Biochemist: Which surface does this antibody Fv cover on its target, a Thoeris anti-defense Tad2 family protein from Leuconostoc?

The target sequence is MRNINITEATKKALQSGRGITRPDFIKNTKYGLWFLPTKSTLGYLIIDNKEITPLWQPSANDIIANDWIVYG

The starting Fv is VH: QVQLVQSGAEVKKPGSSVKVSCKASGGSFRLSIFSWVRQAPGQGLEWMGGIRTVIDDTNYAQKFQGRVTITADESTSTAYMELSSLRSEDTAVYYCARMRLKPPGDEDEDDNRGYIWGQGTTVTVSS VL: QSALTQPASVSASPGQSITISCTGTSSDVEDMDFVSWYQQHPGKAPKLLIFDVSNRASGVSHRFSGSKSGNTASLTISGLQAEDEADYYCASEAYEFALVFGTGTKVTVL

Backbone model:
């Protein structure tokens, strides 16, 4: 997976039941931070190793980024 | 290493229901997708439905919608599939299969991003 | 209704290589990015061979390899051995973690 925006990454993740991340989220956190899209009001789950938090709040920079990958 | 152990074989009459259990050991039950797949004698593999255990969301194949219910119980690390209104054509081996969502740094799993299968449960529907 | 299409059977002699195709339609499986392959001996549960198109599962012989081109994934078995005689299924992950299986291929070692 290379150089895709959040919309494309989310579509692919929903298509496979997987999550999304950016290289910086993997590189700059201890366990590699990633996000699992849901079709529910829980939105995207934030996954940090075994810690799971609903309702991910992306930054504007995350929304416009083009380095999203399917992950998980 | 993840292992899946399913409940024993069942003989059922048409019109009844069957509930098959799938006990998982090893790995993270919470970060899993459990799928139920059946195989009629001499036939291929047929996906019935699945559950993502993190939030218990489910998806069912259209063919089984309304007859199948898939649930999970994290406290016992067990997934369940219940098929109602059984017919003779439901005679098959029923498999549970688990795919982990891949967390970085999880030392408890020799993890492949594909399904690991239980031993199967034979369900025979006859009058 | 839109299974992944595989040849019904493939046969070859020991030591030869075979390739099993797995072709999706655009309506059911868009990219074939998440294809896995399973081996099933008679009376046994399927065993994972390949995931994510080309990654071998732990403990699986290097004689098994996977690839894709367009809407077709392929499993190649090199150095065919008697123990490779089995049924082989491709599967693709699909919308809302659904799973679409191929029609299955019986491999016969001559």
């Amino acid at each position: 997976m290379r150089n895709i925006n959040i919309t494309e990454a989310t579509k692919k993740a929903l298509q496979s039941g997987r999550g999304i991340t950016r290289p910086d989220f993997i590189k700059n956190t201890k366990y590699g931070l990633w996000f699992l899209p849901t079709k529910s009001t829980l939105g995207y789950l934030i996954i940090d190793n075994k810690e799971i938090t609903p309702l991910w709040q992306p930054s504007a920079n995350d929304i416009i980024a083009n380095d999203w990958i399917v992950y998980g | 290493q993840v292992q899946l152990v399913q409940s024993g074989a069942e003989v059922k009459k048409p019109g009844s229901s069957v509930k098959v259990s799938c006990k998982a050991s090893g790995g993270s039950f919470r970060l899993s997708i459990f799928s139920w797949v059946r195989q009629a004698p001499g036939q291929g593999l047929e996906w019935m439905g699945g559950i993502r255990t993190v939030i218990d969301d489910t998806n069912y194949a259209q063919k089984f919608q309304g007859r199948v219910t898939i649930t999970a119980d994290e406290s016992t690390s067990t997934a369940y599939m219940e098929l109602s209104s059984l017919r003779s054509e439901d005679t098959a081996v029923y498999y549970c299969a688990r795919m982990r969502l891949k967390p970085p740094g999880d030392e408890d799993e020799d993890d492949n991003r594909g399904y690991i299968w239980g031993q199967g449960t034979t369900v025979t529907v006859s009058s | 209704q839109s299974a992944l299409t595989q040849p019904a059977s493939v046969s070859a002699s020991p030591g030869q290589s075979i390739t099993i195709s797995c072709t999706g339609t655009s309506s059911d499986v868009e990219d074939m990015d998440f294809v896995s392959w399973y081996q099933q001996h008679p009376g046994k549960a399927p065993k994972l061979l390949i995931f994510d198109v080309s990654n071998r599962a732990s403990g699986v012989s290097h004689r098994f390899s996977g690839s894709k081109s367009g809407n077709t994934a392929s499993l190649t078995i090199s150095g065919l051995q008697a123990e490779d005689e089995a049924d082989y299924y491709c599967a693709s992950e699909a919308y809302e973690f659904a799973l679409v299986f191929g029609t299955g291929t019986k491999v016969t070692v001559l």

Structural biologist: The light chain covers the helix around K12 to S16, plus R18 and K39. The heavy chain covers strand residues L36, L45 and I52 and reaches the C-terminal G72. Numbering is sequential along each chain, and residues without a chain label are the target's. Every structure and binding outcome here is computed, not measured.

Biochemist: Do heavy-chain L101R in CDR-H3 and light-chain E96Q in CDR-L3 make a better or worse binder?

Structural biologist: Neither; predicted binding is comparable, so the parent sequence stays. The arginine trades leucine's contact with L36 for packing on W34 and G72 and a hydrogen bond to the G17 backbone. The glutamine loses the K39 salt bridge. Gain and loss may cancel.

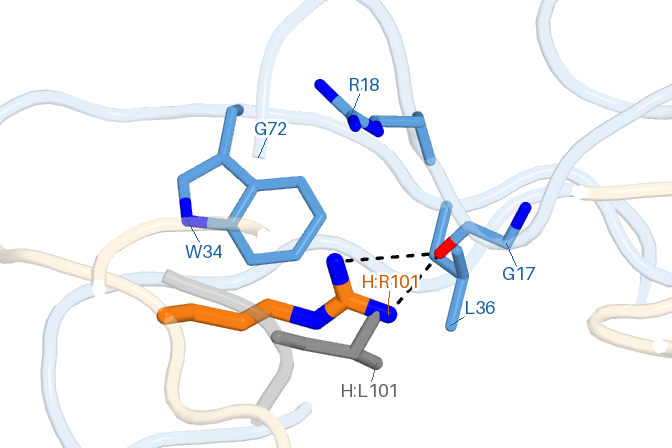
Heavy-chain L101R near G17, W34, L36 and G72, with the old side chain gray, the new one orange and target residues blue. In every panel, a dashed line is a polar contact in that particular model; some don't hold up in repeat predictions, and the text doesn't count them.

Biochemist: Is the mutant with heavy-chain S28N in CDR-H1 and P103D in CDR-H3 worse than the parent sequence?

Structural biologist: No, it is predicted to be better, and becomes the parent sequence. The asparagine only grazes K50. Where proline brushed W34, aspartate hydrogen-bonds to it and packs on K50, while heavy-chain D106 gains a K50 salt bridge. Acidity plausibly suits that lysine, though the replacements come together.

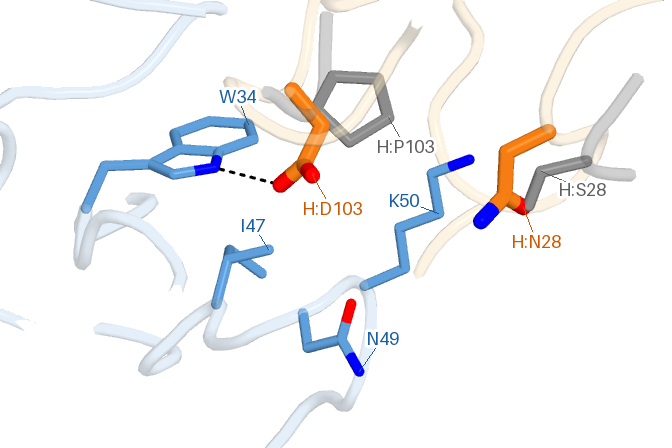
Heavy-chain P103D and S28N near W34, I47, N49 and K50.

Biochemist: Should I expect heavy-chain R52S in CDR-H2 with light-chain D33G in CDR-L1 to change binding?

Structural biologist: Yes, for the worse in the model, so both are dropped. Arginine packed on G17 and L36 and hydrogen-bonded to the P37 backbone; aspartate touched M1 and paired with K12. Neither smaller residue holds a steady contact, and either loss could matter.

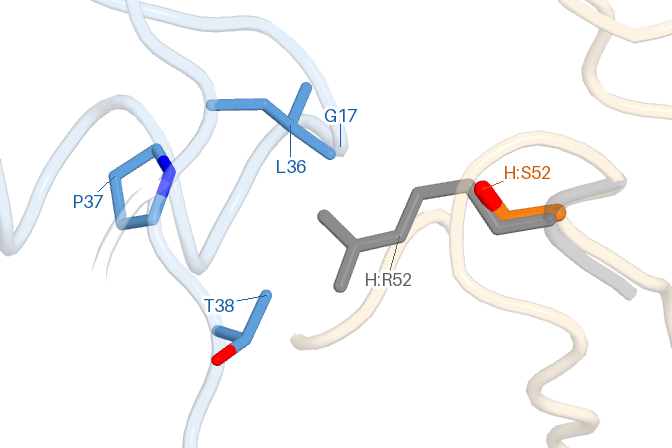
Heavy-chain R52S near G17, L36, P37 and T38.

Biochemist: What does heavy-chain K102R in CDR-H3 do to affinity?

Structural biologist: It reduces predicted affinity and is not kept. Arginine packs on Y71 and G72, which lysine only skimmed, and its backbone bonds to W34. But heavy-chain D103 loses its W34 hydrogen bond and heavy-chain D106 its K50 salt bridge, so the bulkier group may unsettle the loop.

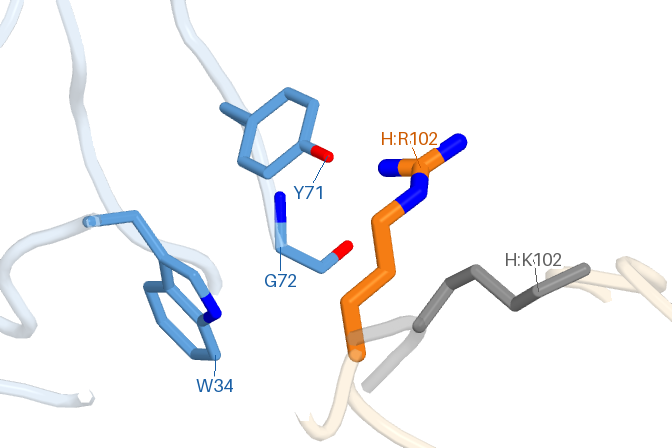
Heavy-chain K102R near W34, Y71 and G72.

Biochemist: How would you rate light-chain E93F in CDR-L3?

Structural biologist: Beneficial, by the prediction, and it joins the parent sequence. Glutamate's R18 salt bridge goes, but the ring packs on Q15 as well as S16, and light-chain F97 gains a backbone hydrogen bond with L14. Covering this helix seems worth more than the charge pair.

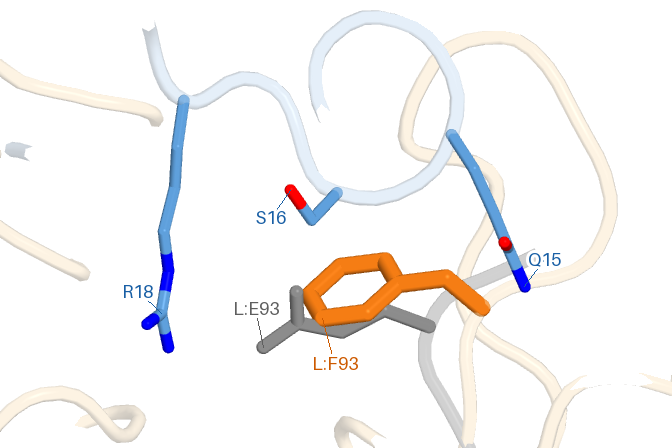
Light-chain E93F near Q15, S16 and R18.

Biochemist: Is the heavy-chain N28S reversion better or worse?

Structural biologist: Neither; modelled binding is comparable, and asparagine stays. Serine gives up only a glancing touch on K50. That suggests heavy-chain P103D supplied the earlier paired gain.

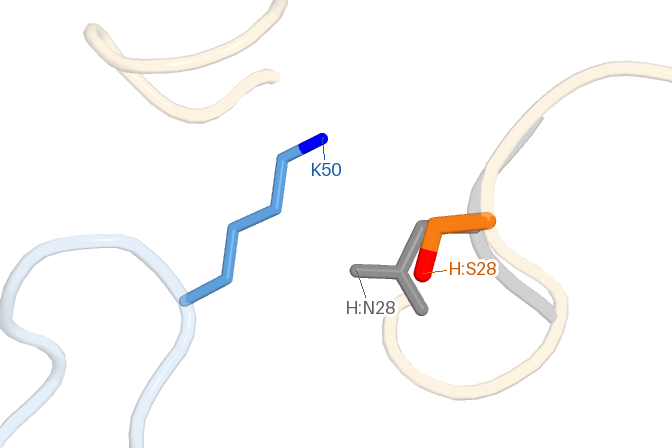
Heavy-chain N28S near K50.

Biochemist: Does heavy-chain D103E with light-chain F34I, in CDR-L1, bind worse than the parent sequence?

Structural biologist: Yes, far worse in the prediction, so neither stays. Glutamate keeps the charge but loses W34 and K50, perhaps through its extra length. Isoleucine retains S16 but lacks the ring's contacts with K12 and V70. I cannot divide the blame.

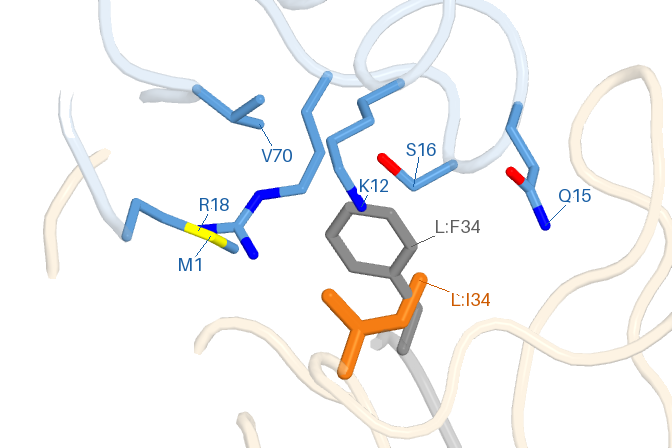
Light-chain F34I near K12, S16 and V70.

Biochemist: Does light-chain F93L leave binding intact?

Structural biologist: No, predicted binding worsens, and phenylalanine stays. Leucine keeps the backbone bond to Q15 and the S16 contact but stops packing on Q15. Glutamate lacked that packing too, so the broad ring probably matters more than hydrophobicity alone.

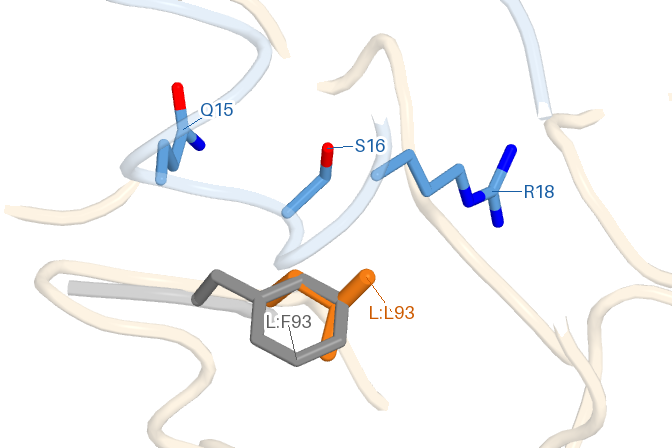
Light-chain F93L near Q15, S16 and R18.

Biochemist: What do heavy-chain T53I and I55P in CDR-H2 do to affinity?

Structural biologist: They leave computed affinity about the same and are not kept. Neither threonine nor isoleucine at heavy-chain 53 makes steady contact, and proline takes over the packing on T38. Heavy-chain V54 loses L36 and L45 while heavy-chain L31 gains I47 and I52, possibly compensating.

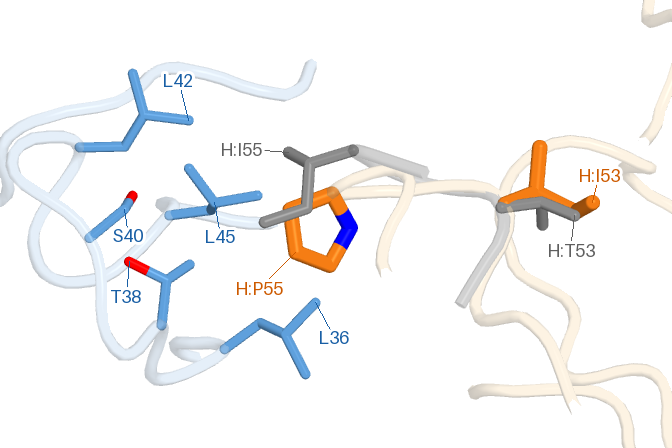
Heavy-chain I55P and T53I near L36, T38, L42 and L45.

Biochemist: How do you rate heavy-chain V54A with D56G, also in CDR-H2?

Structural biologist: Most likely neutral, says the model, so the parent sequence stands. Alanine barely reaches L36, L45 and I52, where valine packed, but heavy-chain L31 picks up I47 and heavy-chain I55 picks up L45. Heavy-chain 56 has no steady contact either way.

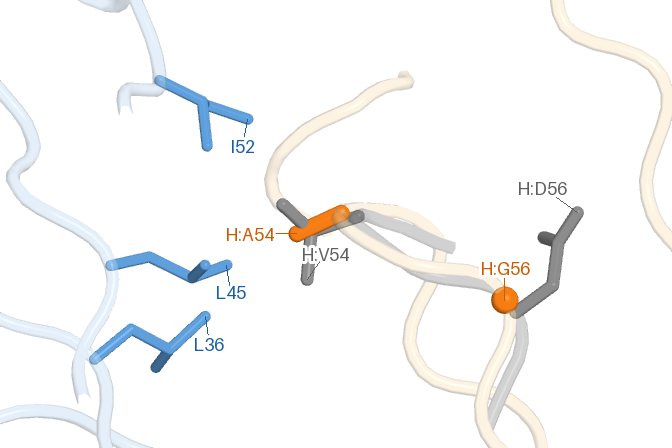
Heavy-chain V54A and D56G near L36, L45 and I52.

Biochemist: Does heavy-chain R113H in CDR-H3 give a better or worse binder?

Structural biologist: A comparable one, as predicted, so arginine remains. Histidine removes the like charge beside R18, packs and hydrogen-bonds there, and preserves the bond to the G72 backbone. The repulsion apparently costs little.

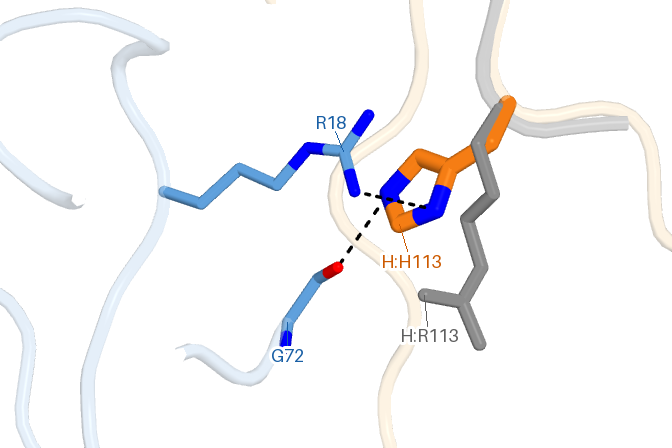
Heavy-chain R113H near R18 and G72.

Biochemist: Is the light-chain F97L mutant, in CDR-L3, worse than the parent sequence?

Structural biologist: Yes, it is predicted to be worse and is set aside. Of the backbone hydrogen bonds with L14 and Q15, the one with L14 disappears. Heavy-chain P104 also leaves G32 and W34. The ring may help position the backbone against the helix.

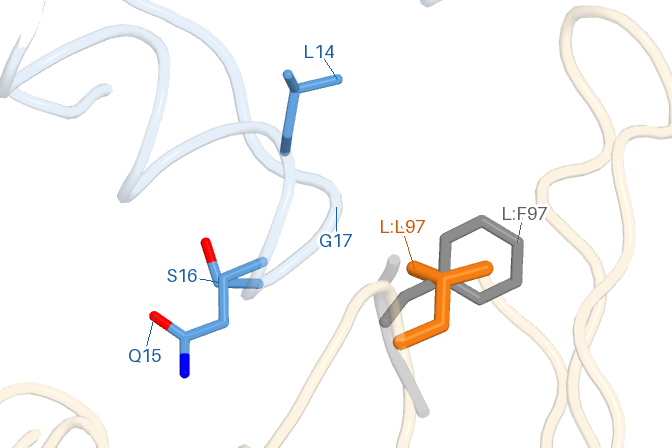
Light-chain F97L near L14, Q15, S16 and G17.

Biochemist: Should I expect heavy-chain G105V in CDR-H3 to change binding?

Structural biologist: Yes, the predicted change is for the worse, so glycine stays. Glycine skimmed Y31 and K50, and valine merely skims Y31 and N49, while heavy-chain D103 loses W34 and K50. The loop may need glycine's backbone freedom.

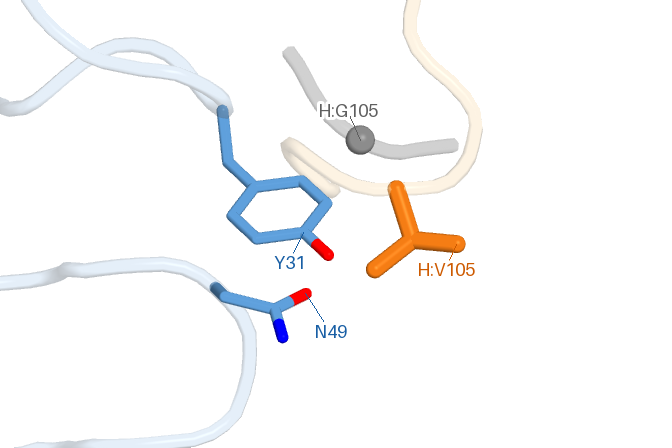
Heavy-chain G105V near Y31 and N49.

Biochemist: What does light-chain D52W in CDR-L2 do to affinity?

Structural biologist: Predicted affinity hardly moves, and aspartate is retained. Tryptophan exchanges the R18 salt bridge for packing on M1, R18 and V70. Heavy-chain D103 again loses W34 and K50, so those contacts alone cannot explain every outcome.

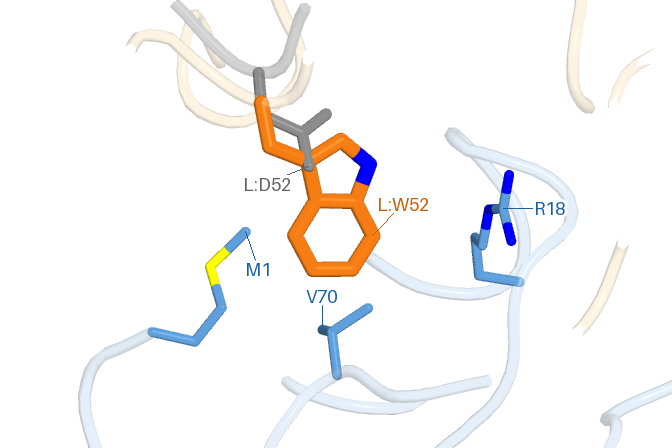
Light-chain D52W near M1, R18 and V70.

Biochemist: How would you rate heavy-chain V54A paired with R100V in CDR-H3?

Structural biologist: Beneficial in the model, and both enter the parent sequence. Alanine again loosens contact with L36, L45 and I52, while heavy-chain L31 gains I47 and I52 and heavy-chain I55 gains L45. The earlier alanine mutant was neutral, hinting at heavy-chain R100V, but that is never tested alone. Neither residue there steadily touches the target, so contacts leave the gain unexplained.

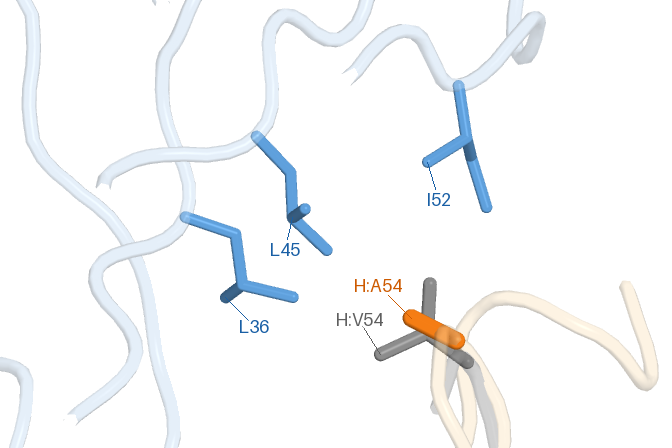
Heavy-chain V54A near L36, L45 and I52.

Biochemist: Is heavy-chain L31I in CDR-H1 better or worse?

Structural biologist: Worse, the prediction says, so leucine stays. Isoleucine keeps K50 and finds W34 but gives up I47 and I52. Branching nearer the backbone probably fits that hydrophobic patch less well.

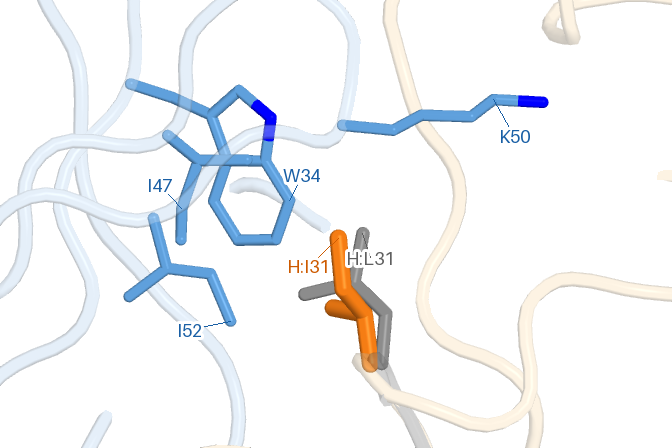
Heavy-chain L31I near W34, I47, K50 and I52.

Biochemist: Is heavy-chain R113Y with light-chain E96I worse than the parent sequence?

Structural biologist: Yes, predicted binding is far worse, and both are dropped. Tyrosine packs on R18 and G72 but loses the hydrogen bond to the G72 backbone that arginine and histidine both made. Isoleucine packs on L14 and K39 without the salt bridge. The earlier glutamine mutant lost that bridge and stayed comparable, so I suspect the G72 bond or isoleucine's fit, though neither is isolated.

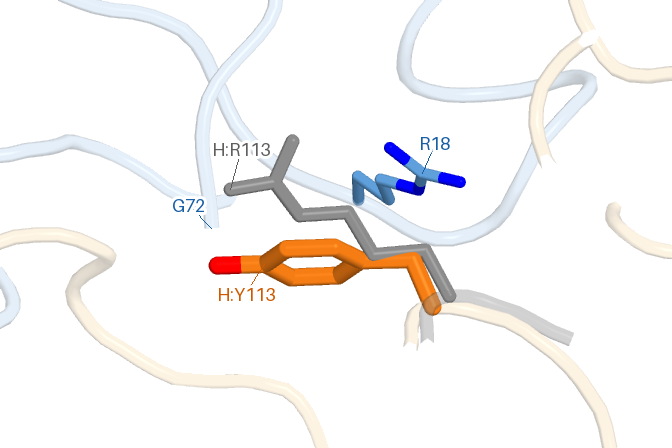
Heavy-chain R113Y near R18 and G72.

Biochemist: Which design is best overall?

Structural biologist: The one carrying heavy-chain S28N, V54A, R100V and P103D with light-chain E93F. It is predicted to bind far better than the start, with a confidently modelled interface.

Its sequence is VH: QVQLVQSGAEVKKPGSSVKVSCKASGGNFRLSIFSWVRQAPGQGLEWMGGIRTAIDDTNYAQKFQGRVTITADESTSTAYMELSSLRSEDTAVYYCARMVLKDPGDEDEDDNRGYIWGQGTTVTVSS VL: QSALTQPASVSASPGQSITISCTGTSSDVEDMDFVSWYQQHPGKAPKLLIFDVSNRASGVSHRFSGSKSGNTASLTISGLQAEDEADYYCASFAYEFALVFGTGTKVTVL

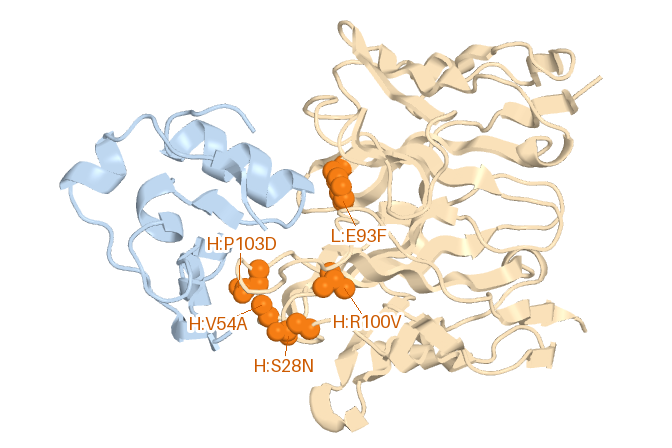
The final complex, with the target pale blue, the binder pale orange and side chains that differ from the start as orange spheres.

Biochemist: So what does this target want from a binder?

Structural biologist: The predictions favor aromatic cover around the K12 to S16 helix: phenylalanine at light-chain 93 and 97, and probably 34, with backbone hydrogen bonds to L14 and Q15. They favor leucine at heavy-chain 31 against I47 and I52. Near W34 and K50, they favor a short acid at heavy-chain 103, with lysine at 102 and glycine at 105.

On evidence from paired replacements, I would also keep heavy-chain R52 against the P37 backbone, light-chain D33 against K12, and a hydrogen-bond donor at heavy-chain 113 that reaches G72. Heavy-chain 28 and 53 to 56 look tolerant, and the acids facing R18 can give way to aromatic packing. Avoid swapping the light-chain rings for aliphatic side chains or adding bulk at heavy-chain 102 and 105. Even conservative replacements can cost predicted affinity here.